# Shaping a minibinder for the bacterial adapter ClpS

Target, the ATP-dependent Clp protease adapter protein ClpS: MSSTDLDRSPHFTPNTTLDESPESVSKKPSLYDVIMLNDDYTPMDFVTKILQTIFHLSEFDSQQLMMTIHTEGQGHCGTYSFDVANTKILEVKEAAQKEGHPLQCKLNPAESDDE

Starting design, an 89-residue minibinder: MKMPFSDKEVDELVEKLLKASPSKRKEIALEFLDKVLDERPGEGISKSQVFHGLLVVFYYYYKALGEPIDAARIQKEASEIADELFARR

Modelled complex:
């Protein structure tokens, strides 16, 4: 009943080819930058609090980064793995929505880590 | 970001600071902010909001002077003024 038998489905599987150029292979970034975006409605002290509580910046660095976001339109909050960066963005979105603020972050690929 | 002071309030304080000697900056800021806070009896304004507004004021003050922006100096000056303002209110 639930067991699927093989059938002569017209479904095509993707072709496998051994003739691939090395230059055609793209590398996925291992790290991502979280960038906070300025808006005209989110209070400054809220932004400083978010930078301390979600991004774990010091009081000094949070205040400096807050001013950078305000004067330059955006600022770099941290660099993380894909899953951690997305978690941070969701945390910011949830905290801002709870207070009725439009604060947003974006995710930018960082170059591959070359340590 | 939403500033805790209006554009007019920021401009007025920056201009007052630019016209005065550097040694008078704290006194001028305290006097100005006492008036601003006295004119807001309904909602009030927190020390944190005053501090953040002063970060903006001193950013534009030093920018107008053509001096390098020194975050540590600005944060120290803003903190000292906010602390003193709220200690006596």
């Amino acid at each position: 009943m639930s067991s699927t038998d093989l059938d002569r489905s017209p479904h095509f599987t993707p072709n496998t080819t051994l003739d691939e150029s090395p230059e055609s292979v793209s590398k996925k970034p291992s790290l991502y930058d979280v960038i906070m975006l300025n808006d005209d409605y989110t209070p400054m002290d809220f932004v400083t609090k978010i930078l301390q509580t979600i991004f774990h910046l010091s009081e000094f660095d949070s205040q400096q980064l807050m001013m950078t976001i305000h004067t330059e339109g955006q600022g770099h909050c941290g660099t993380y793995s894909f899953d951690v960066a997305n978690t941070k963005i969701l945390e910011v979105k949830e905290a801002a929505q709870k207070e009725g603020h439009p604060l947003q972050c974006k995710l930018n690929p960082a170059e591959s880590d070359d340590e | 970001m939403k500033m805790p002071f209006s554009d007019k309030e920021v401009d007025e304080l920056v201009e007052k600071l630019l016209k005065a000697s550097p040694s008078k900056r704290k006194e001028i800021a305290l006097e100005f902010l006492d008036k601003v806070l006295d004119e807001r009896p309904g909602e009030g304004i927190s020390k944190s909001q005053v501090f953040h507004g002063l970060l903006v004021v001193f950013y534009y003050y030093y920018k107008a002077l053509g001096e390098p922006i020194d975050a540590a100096r600005i944060q120290k000056e803003a903190s000292e003024i906010a602390d003193e303002l709220f200690a006596r209110r």

The site centres on a pocket lined by target M44, V47, M66, I69 and H70, beside a loop running from N38 to P43. The binder's first residue sits in this pocket, and its second lies along the loop. Binder helix 3 crosses a neighbouring surface that includes target D45, T48, Q63 and M67, while helix 4 reaches target F60 and Q64.

All structures and mutational effects here are computed predictions, not measurements. Each trial mutates the best binder so far, called the reference, and is compared with it.

## The N-terminus and helix 3

Trial 1 makes M1R+S48N. Binder M1 fills the pocket while its backbone hydrogen-bonds to target N38, D39 and H70; binder S48 only grazes target D45. The predicted effect on binding is strongly detrimental, and the starting design remains the reference. The variant cannot be placed reliably on ClpS, so its contacts are unknown. Burying a charged arginine among nonpolar side chains is a plausible cause, although S48N may contribute.

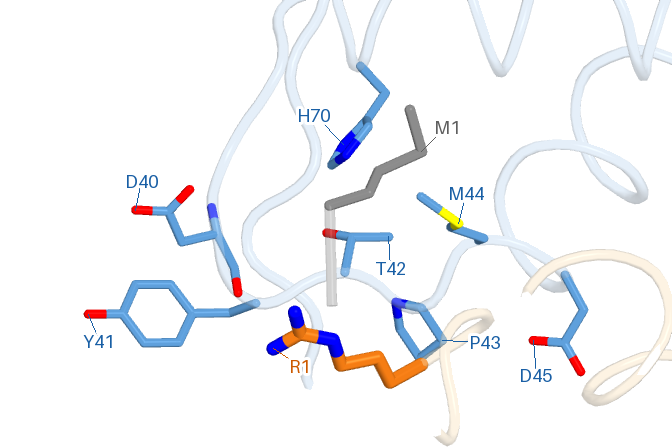
M1R, overlaid on the reference pose near target Y41, M44, D45 and H70, with the old side chain gray, the new one orange and target residues blue. In every panel, a dashed line is a polar contact in that particular model; the discussion ignores those that don't recur across predictions.

Trial 2 makes M1L+S23E+L55Q. Binder M1 occupies the pocket, S23 has no steady contact with ClpS, and L55 rests against target M67. With these mutations in place, the target is predicted to be engaged better, and the variant becomes the reference. L1 keeps the pocket contacts, and Q55 adds a hydrogen bond to target Q63 while still touching M67. Nearby, binder H52 trades its bond to target T48 for bonds to D45 and Q63, and binder S48 also bonds to D45. This polar network may explain the gain, but the trial isolates no single mutation.

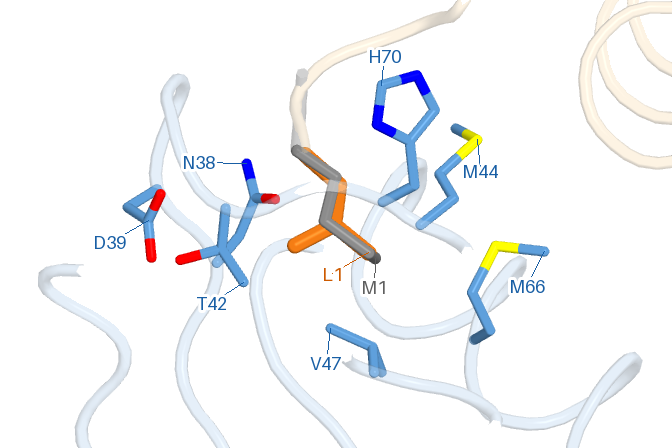
M1L among target N38, D39, M44, V47, M66 and H70.

Trial 3 makes K2R+Q49H. Binder K2 lies against target Y41 and pairs its backbone with that of T42, while binder Q49 brushes target D45. For this variant, the predicted affinity holds steady, and the reference is kept. R2 also reaches target P43, and H49 hydrogen-bonds to D45. Such contacts may be worth little if they merely replace interactions with water.

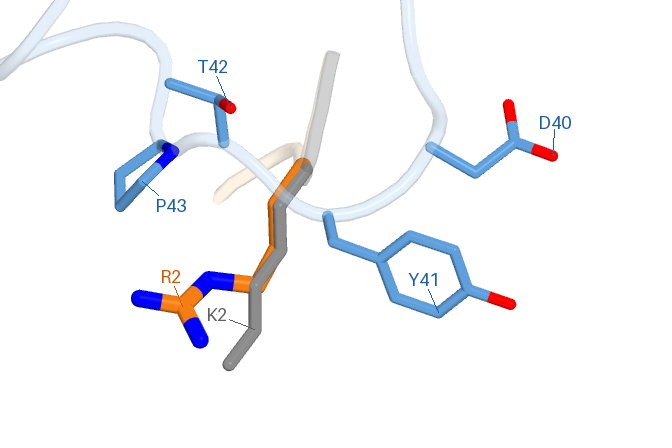
K2R beside target D40, Y41, T42 and P43.

Trial 4 makes H52Q. On helix 3, H52 touches target M44, D45 and M66 and hydrogen-bonds to D45 and Q63. The computed effect on binding is favorable, so H52Q is carried forward. Q52 keeps the packing and the Q63 bond, and now bonds to target T48 and the backbone of D45, although binder S48 loses its bond to D45. Glutamine's flexible amide, which both donates and accepts hydrogen bonds, probably fits these partners more easily than a rigid ring does.

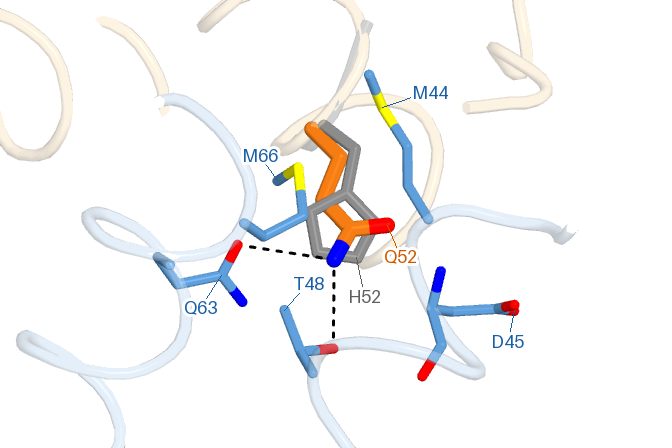
H52Q among target M44, D45, T48, Q63 and M66.

## The target helix from F60 to M67

Trial 5 makes F51H+Q55F. Binder F51 leans on target Q63, and binder Q55 bonds to that residue while touching M67. With this pair in place, the modelled engagement is far worse than for the reference, which stays. H51 bonds to Q63, whereas F55 only presses against Q63 and M67. Elsewhere, binder Q52 loses its bond to the target D45 backbone, and binder M3 and Y59 part from target H70 and T71, respectively. These scattered losses suggest that the binder sits differently, perhaps to accommodate the ring at position 55.

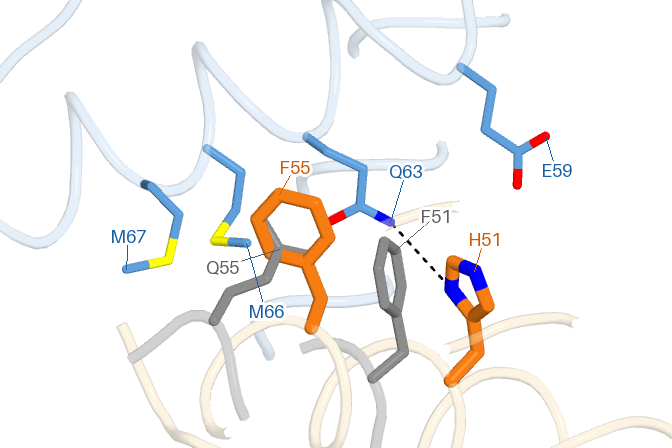
F51H+Q55F near target E59, Q63, M66 and M67.

Trial 6 makes M3L+A71F+Q75D. Binder M3 touches target M44 and H70. On helix 4, A71 meets target F60 and Q64, while Q75 contacts F60 and Q63 and bonds to the F60 backbone. The predicted affinity declines sharply, and the mutations are dropped. L3 retains only M44, F71 contacts Q64 and M67, and D75 touches F60 without the bond. Binder A72 also leaves F60 and Q55 loses its bond to Q63, though Q49 gains one to D45. A bulky phenylalanine and a short aspartate that cannot donate a hydrogen bond may together unseat helix 4.

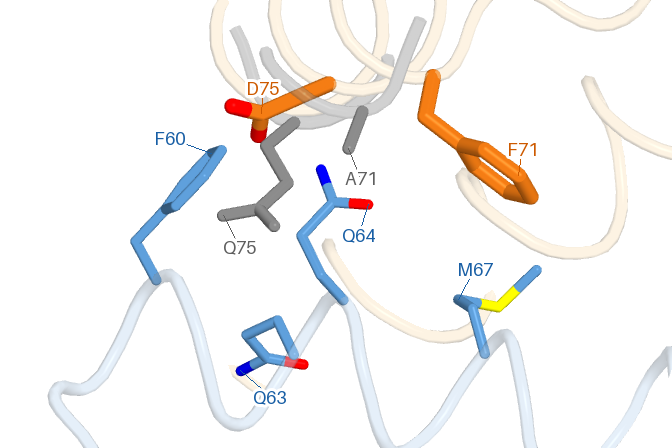
A71F+Q75D near target F60, Q63, Q64 and M67.

## The pocket and its flanking loop

Trial 7 makes L1F+A82V. Binder L1 fills the pocket, and A82 makes no lasting contact with ClpS. The predicted effect on binding is neutral, leaving the reference unchanged. F1 keeps the backbone bonds and extends its packing to target T42 and L103. The pocket appears to have room for an aromatic ring, but the added contacts bring no evident benefit.

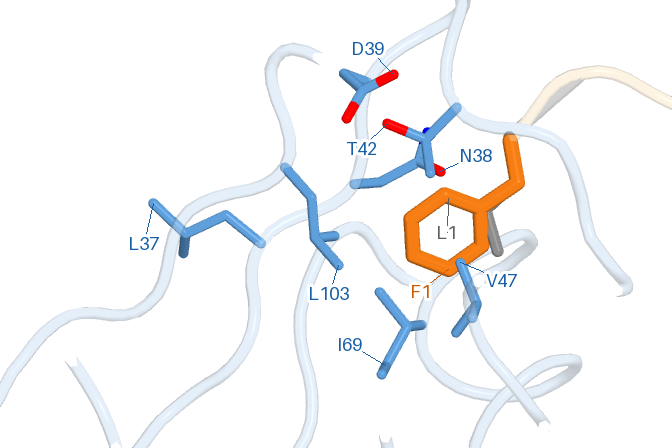
L1F among target N38, D39, T42, V47, I69 and L103.

Trial 8 makes K2R alone. Binder K2 rests on target Y41 and forms backbone bonds with T42 and M44. With K2R in place, the target is expected to be engaged as well as by the reference, so lysine stays. R2 preserves those contacts and adds target P43, which again seems to matter little.

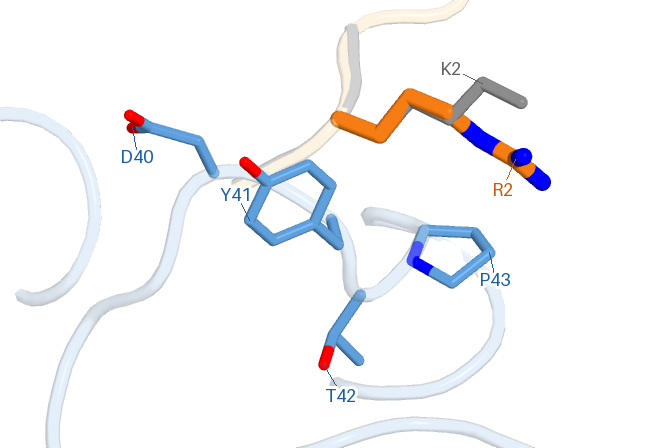
K2R alongside target D40, Y41, T42 and P43.

Trial 9 makes K2F, replacing the same lysine beside target Y41. The computed affinity holds steady, and the reference is retained. F2 keeps the Y41 contact and the backbone bonds, while binder M3 slips away from target H70. Position 2 probably contributes mainly through its backbone, since charged and aromatic side chains serve about equally.

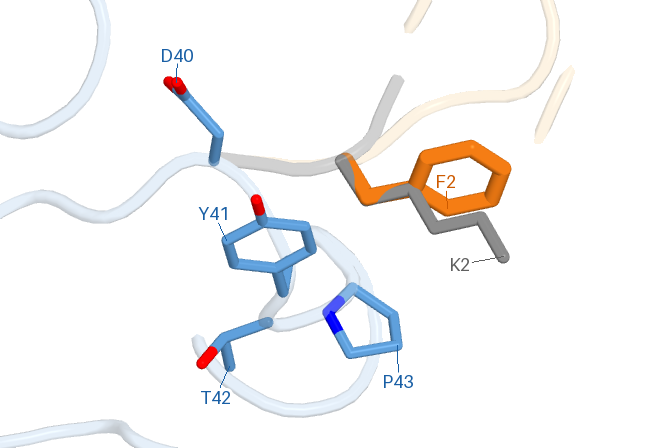
K2F beside target D40, Y41, T42 and P43.

Trial 10 makes L1K+M3Y+V56T. Binder L1 sits in the pocket, M3 contacts target M44 and H70, and V56 lies against target M44 and M67. The modelled effect on binding is severely detrimental, and none of the mutations is kept. No dependable bound structure emerges. As in trial 1, a charged side chain at position 1 is suspect, but the larger Y3 and more polar T56 could also disturb packing around M44.

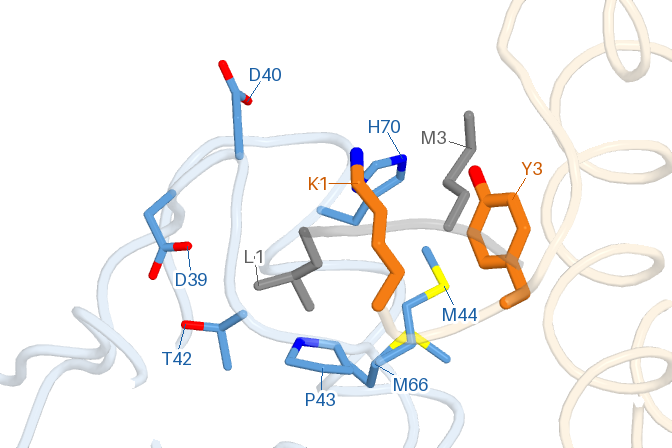
L1K+M3Y, overlaid on the reference pose near target D39, T42, M44, M66 and H70.

## Helix 4 and the N-terminus

Trial 11 makes A72V, where the binder's alanine touches target F60. With A72V in place, predicted engagement matches that of the reference, and alanine stays. V72 still touches F60, suggesting room for a slightly larger side chain but no reward for it.

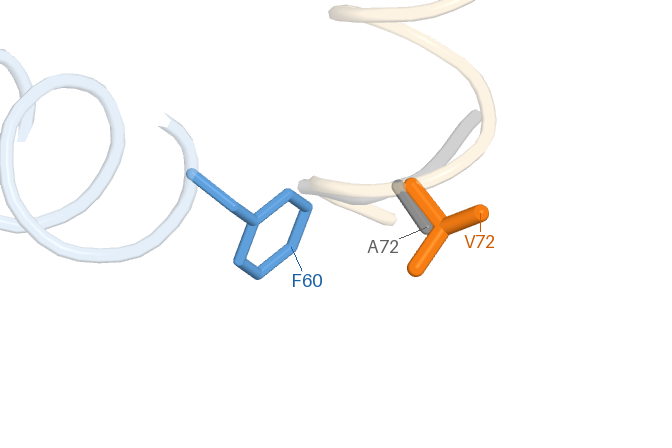
A72V next to target F60.

Trial 12 makes L1G+Q75H. Binder L1 fills the pocket, while Q75 contacts target F60 and Q63 and bonds to the F60 backbone. For this variant, the predicted affinity declines steeply, so the reference stands. G1 keeps the backbone bonds but has no side chain to fill the pocket. H75 retains its packing and bonds to target E59 instead of F60. The empty pocket is the likelier cause, implying that backbone bonds alone are insufficient, though Q75H is not tested separately.

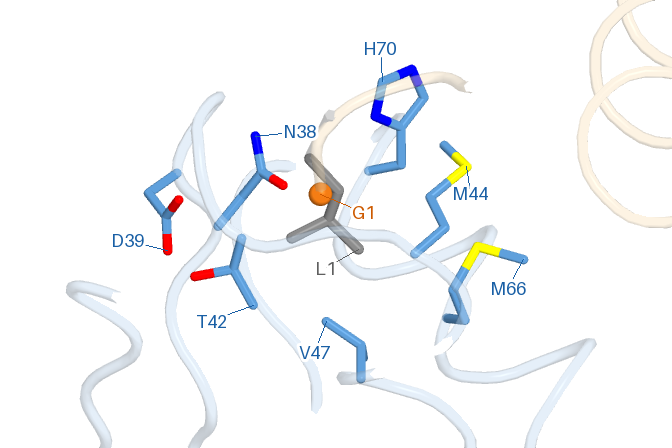
L1G among target N38, D39, M44, V47, M66 and H70.

## The surface around target M44 and M66

Trial 13 makes K2I+Q52H. Binder K2 lies on target Y41, and binder Q52 bonds to target T48, Q63 and the D45 backbone. The computed effect on binding is neutral, and the reference is unchanged. I2 adds contact with target P43. H52 bonds to D45 and Q63 but not T48, and binder S48 regains its bond to D45. Trial 4 would suggest a cost for restoring histidine; I2 may offset it, but the contacts do not settle this.

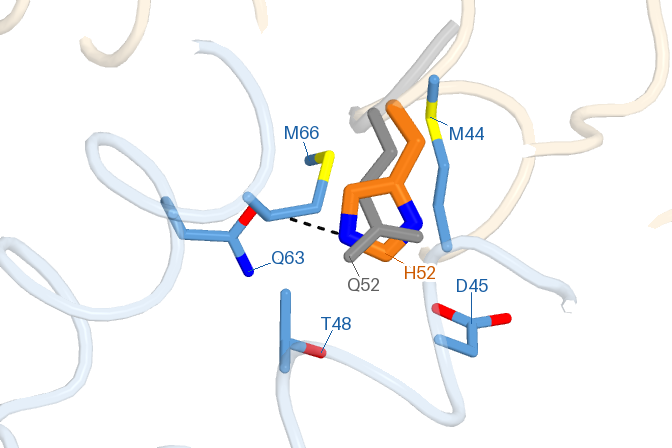
Q52H among target M44, D45, T48, Q63 and M66.

Trial 14 makes M3Y+Q55W. Binder M3 touches target M44 and H70, while Q55 contacts target M67 and bonds to Q63. With these mutations in place, the target is predicted to be engaged worse than by the reference, and both are discarded. Y3 keeps methionine's partners. W55 touches M67 but lacks the Q63 bond, and binder L1 loses contact with target I69. Together with trial 5, this suggests that an amide suits position 55 better than a large ring, although both trials include another mutation.

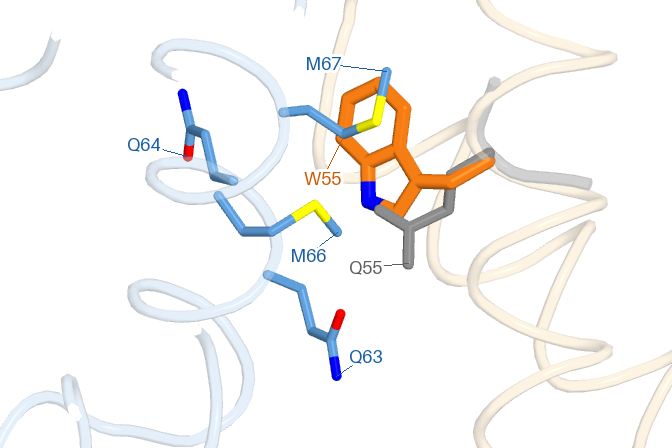
Q55W near target Q63, Q64, M66 and M67.

Trial 15 makes M3S+S48L. Binder M3 lies against target M44 and H70, while S48 has no steady partner in the current reference. The predicted affinity improves, and this variant becomes the reference. S3 touches only M44, and L48 now packs against target D45. Leucine may add useful contact area, or serine may ease crowding beside the pocket; the trial cannot separate the two.

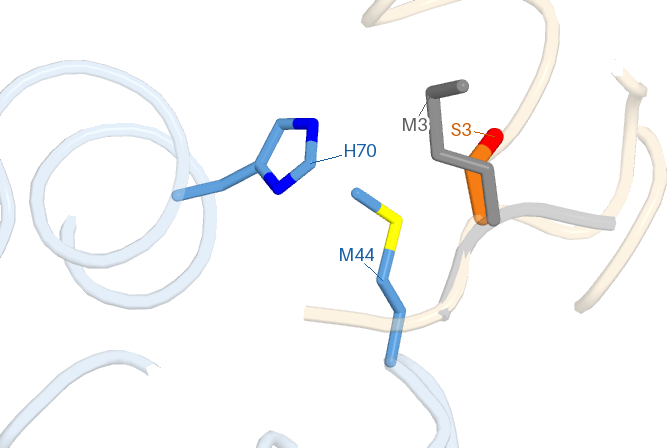
M3S beside target M44 and H70.

Trial 16 makes L1A+K2M+Y59R. Binder L1 occupies the pocket, K2 follows the target loop at Y41, and Y59 covers target M67 and T71. The predicted effect on binding is strongly detrimental, and the reference stays. The variant's placement is too uncertain to assign contacts. Alanine probably underfills the pocket, and losing the tyrosine ring may add to the cost. K2M is less suspect, given the earlier tolerance at position 2.

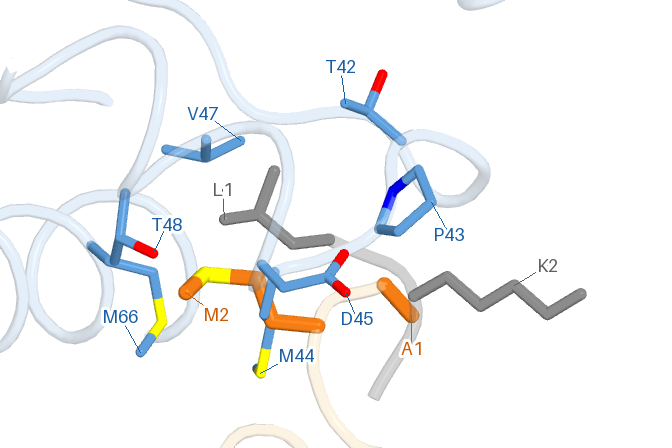
L1A+K2M, overlaid on the reference pose near target T42, P43, M44, V47 and M66.

Trial 17 makes L48V+Q52D+A72S. Binder L48 rests on target D45, Q52 bonds to target D45, T48 and Q63, and A72 touches target F60. With these mutations in place, modelled engagement is worse than for the reference, so none is adopted. V48 scarcely reaches D45, D52 loses the hydrogen bonds and touches only M44, and S72 still meets F60. Aspartate is probably too short for the polar network and may be repelled by target D45, though the other mutations could share the cost.

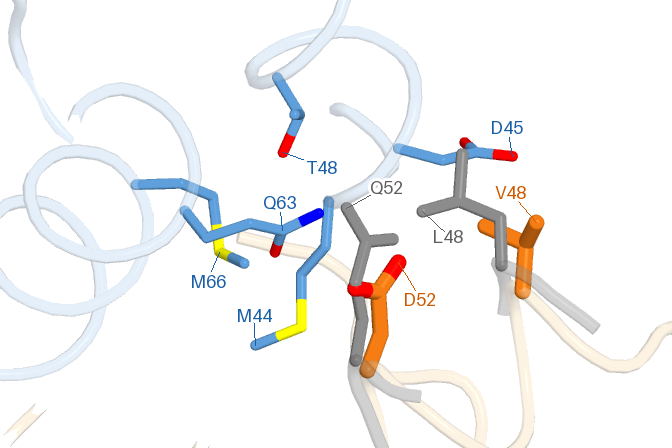
L48V+Q52D near target M44, D45, T48, Q63 and M66.

Trial 18 makes L1M, where the binder's leucine contacts target M44, V47, M66, I69 and H70. The computed affinity holds steady, and leucine is retained. M1 reproduces both the packing and the backbone bonds. Their equivalence here suggests that the gain in trial 2 owes more to another mutation, most plausibly L55Q.

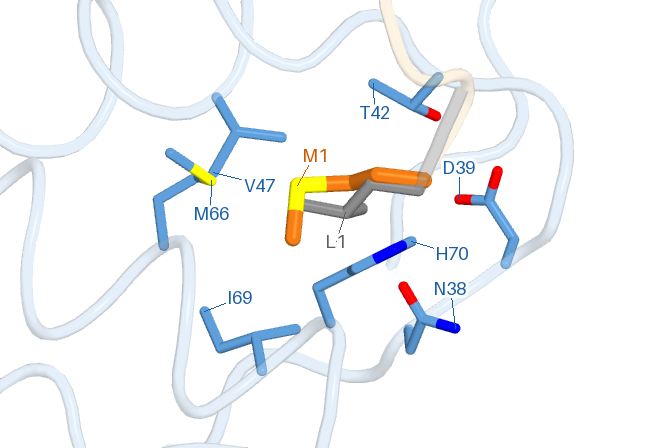
L1M among target N38, D39, V47, M66, I69 and H70.

## The whole interface

The best design is the variant from trial 15, which carries M1L+M3S+S23E+S48L+H52Q+L55Q. It is predicted to bind far better than the starting design, and its interface is modelled with confidence.

Final design: LKSPFSDKEVDELVEKLLKASPEKRKEIALEFLDKVLDERPGEGISKLQVFQGLQVVFYYYYKALGEPIDAARIQKEASEIADELFARR

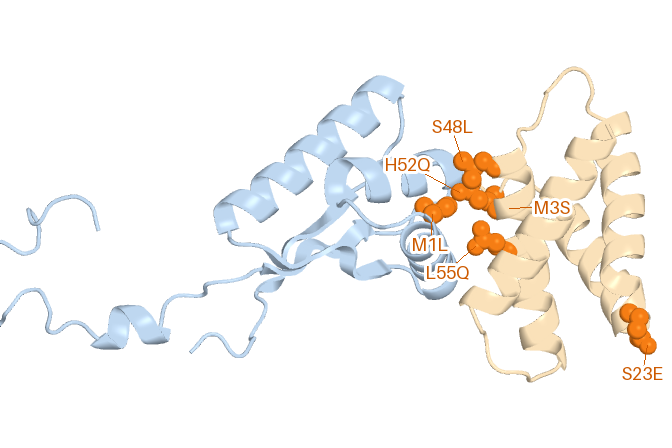
The final complex, with the target pale blue, the binder pale orange and side chains that differ from the start shown as orange spheres.

The predictions favor a large nonpolar side chain at binder position 1, whether leucine, methionine or phenylalanine, with its backbone bonded to target N38, D39 and H70. Every variant with a charged or very small residue there fares far worse, though each carries other mutations. Position 2 pairs its backbone with the target and accepts varied side chains, and position 3 can be as small as serine.

On helix 3, the predictions favor glutamines at positions 52 and 55, both bonding to target Q63, with Q52 also reaching target T48 and the D45 backbone. Around them, binder L48 and Q49 meet target D45, F51 rests on Q63, and V56 and Y59 cover M67. Aspartate at 52 and large rings at 55 appear only in poorer variants.

On helix 4, the favored arrangement has small side chains at positions 71 and 72 and a glutamine at 75 that bonds to the backbone of target F60. The combined mutations suggest avoiding bulk at 71 and replacements at 75 that give up this bond.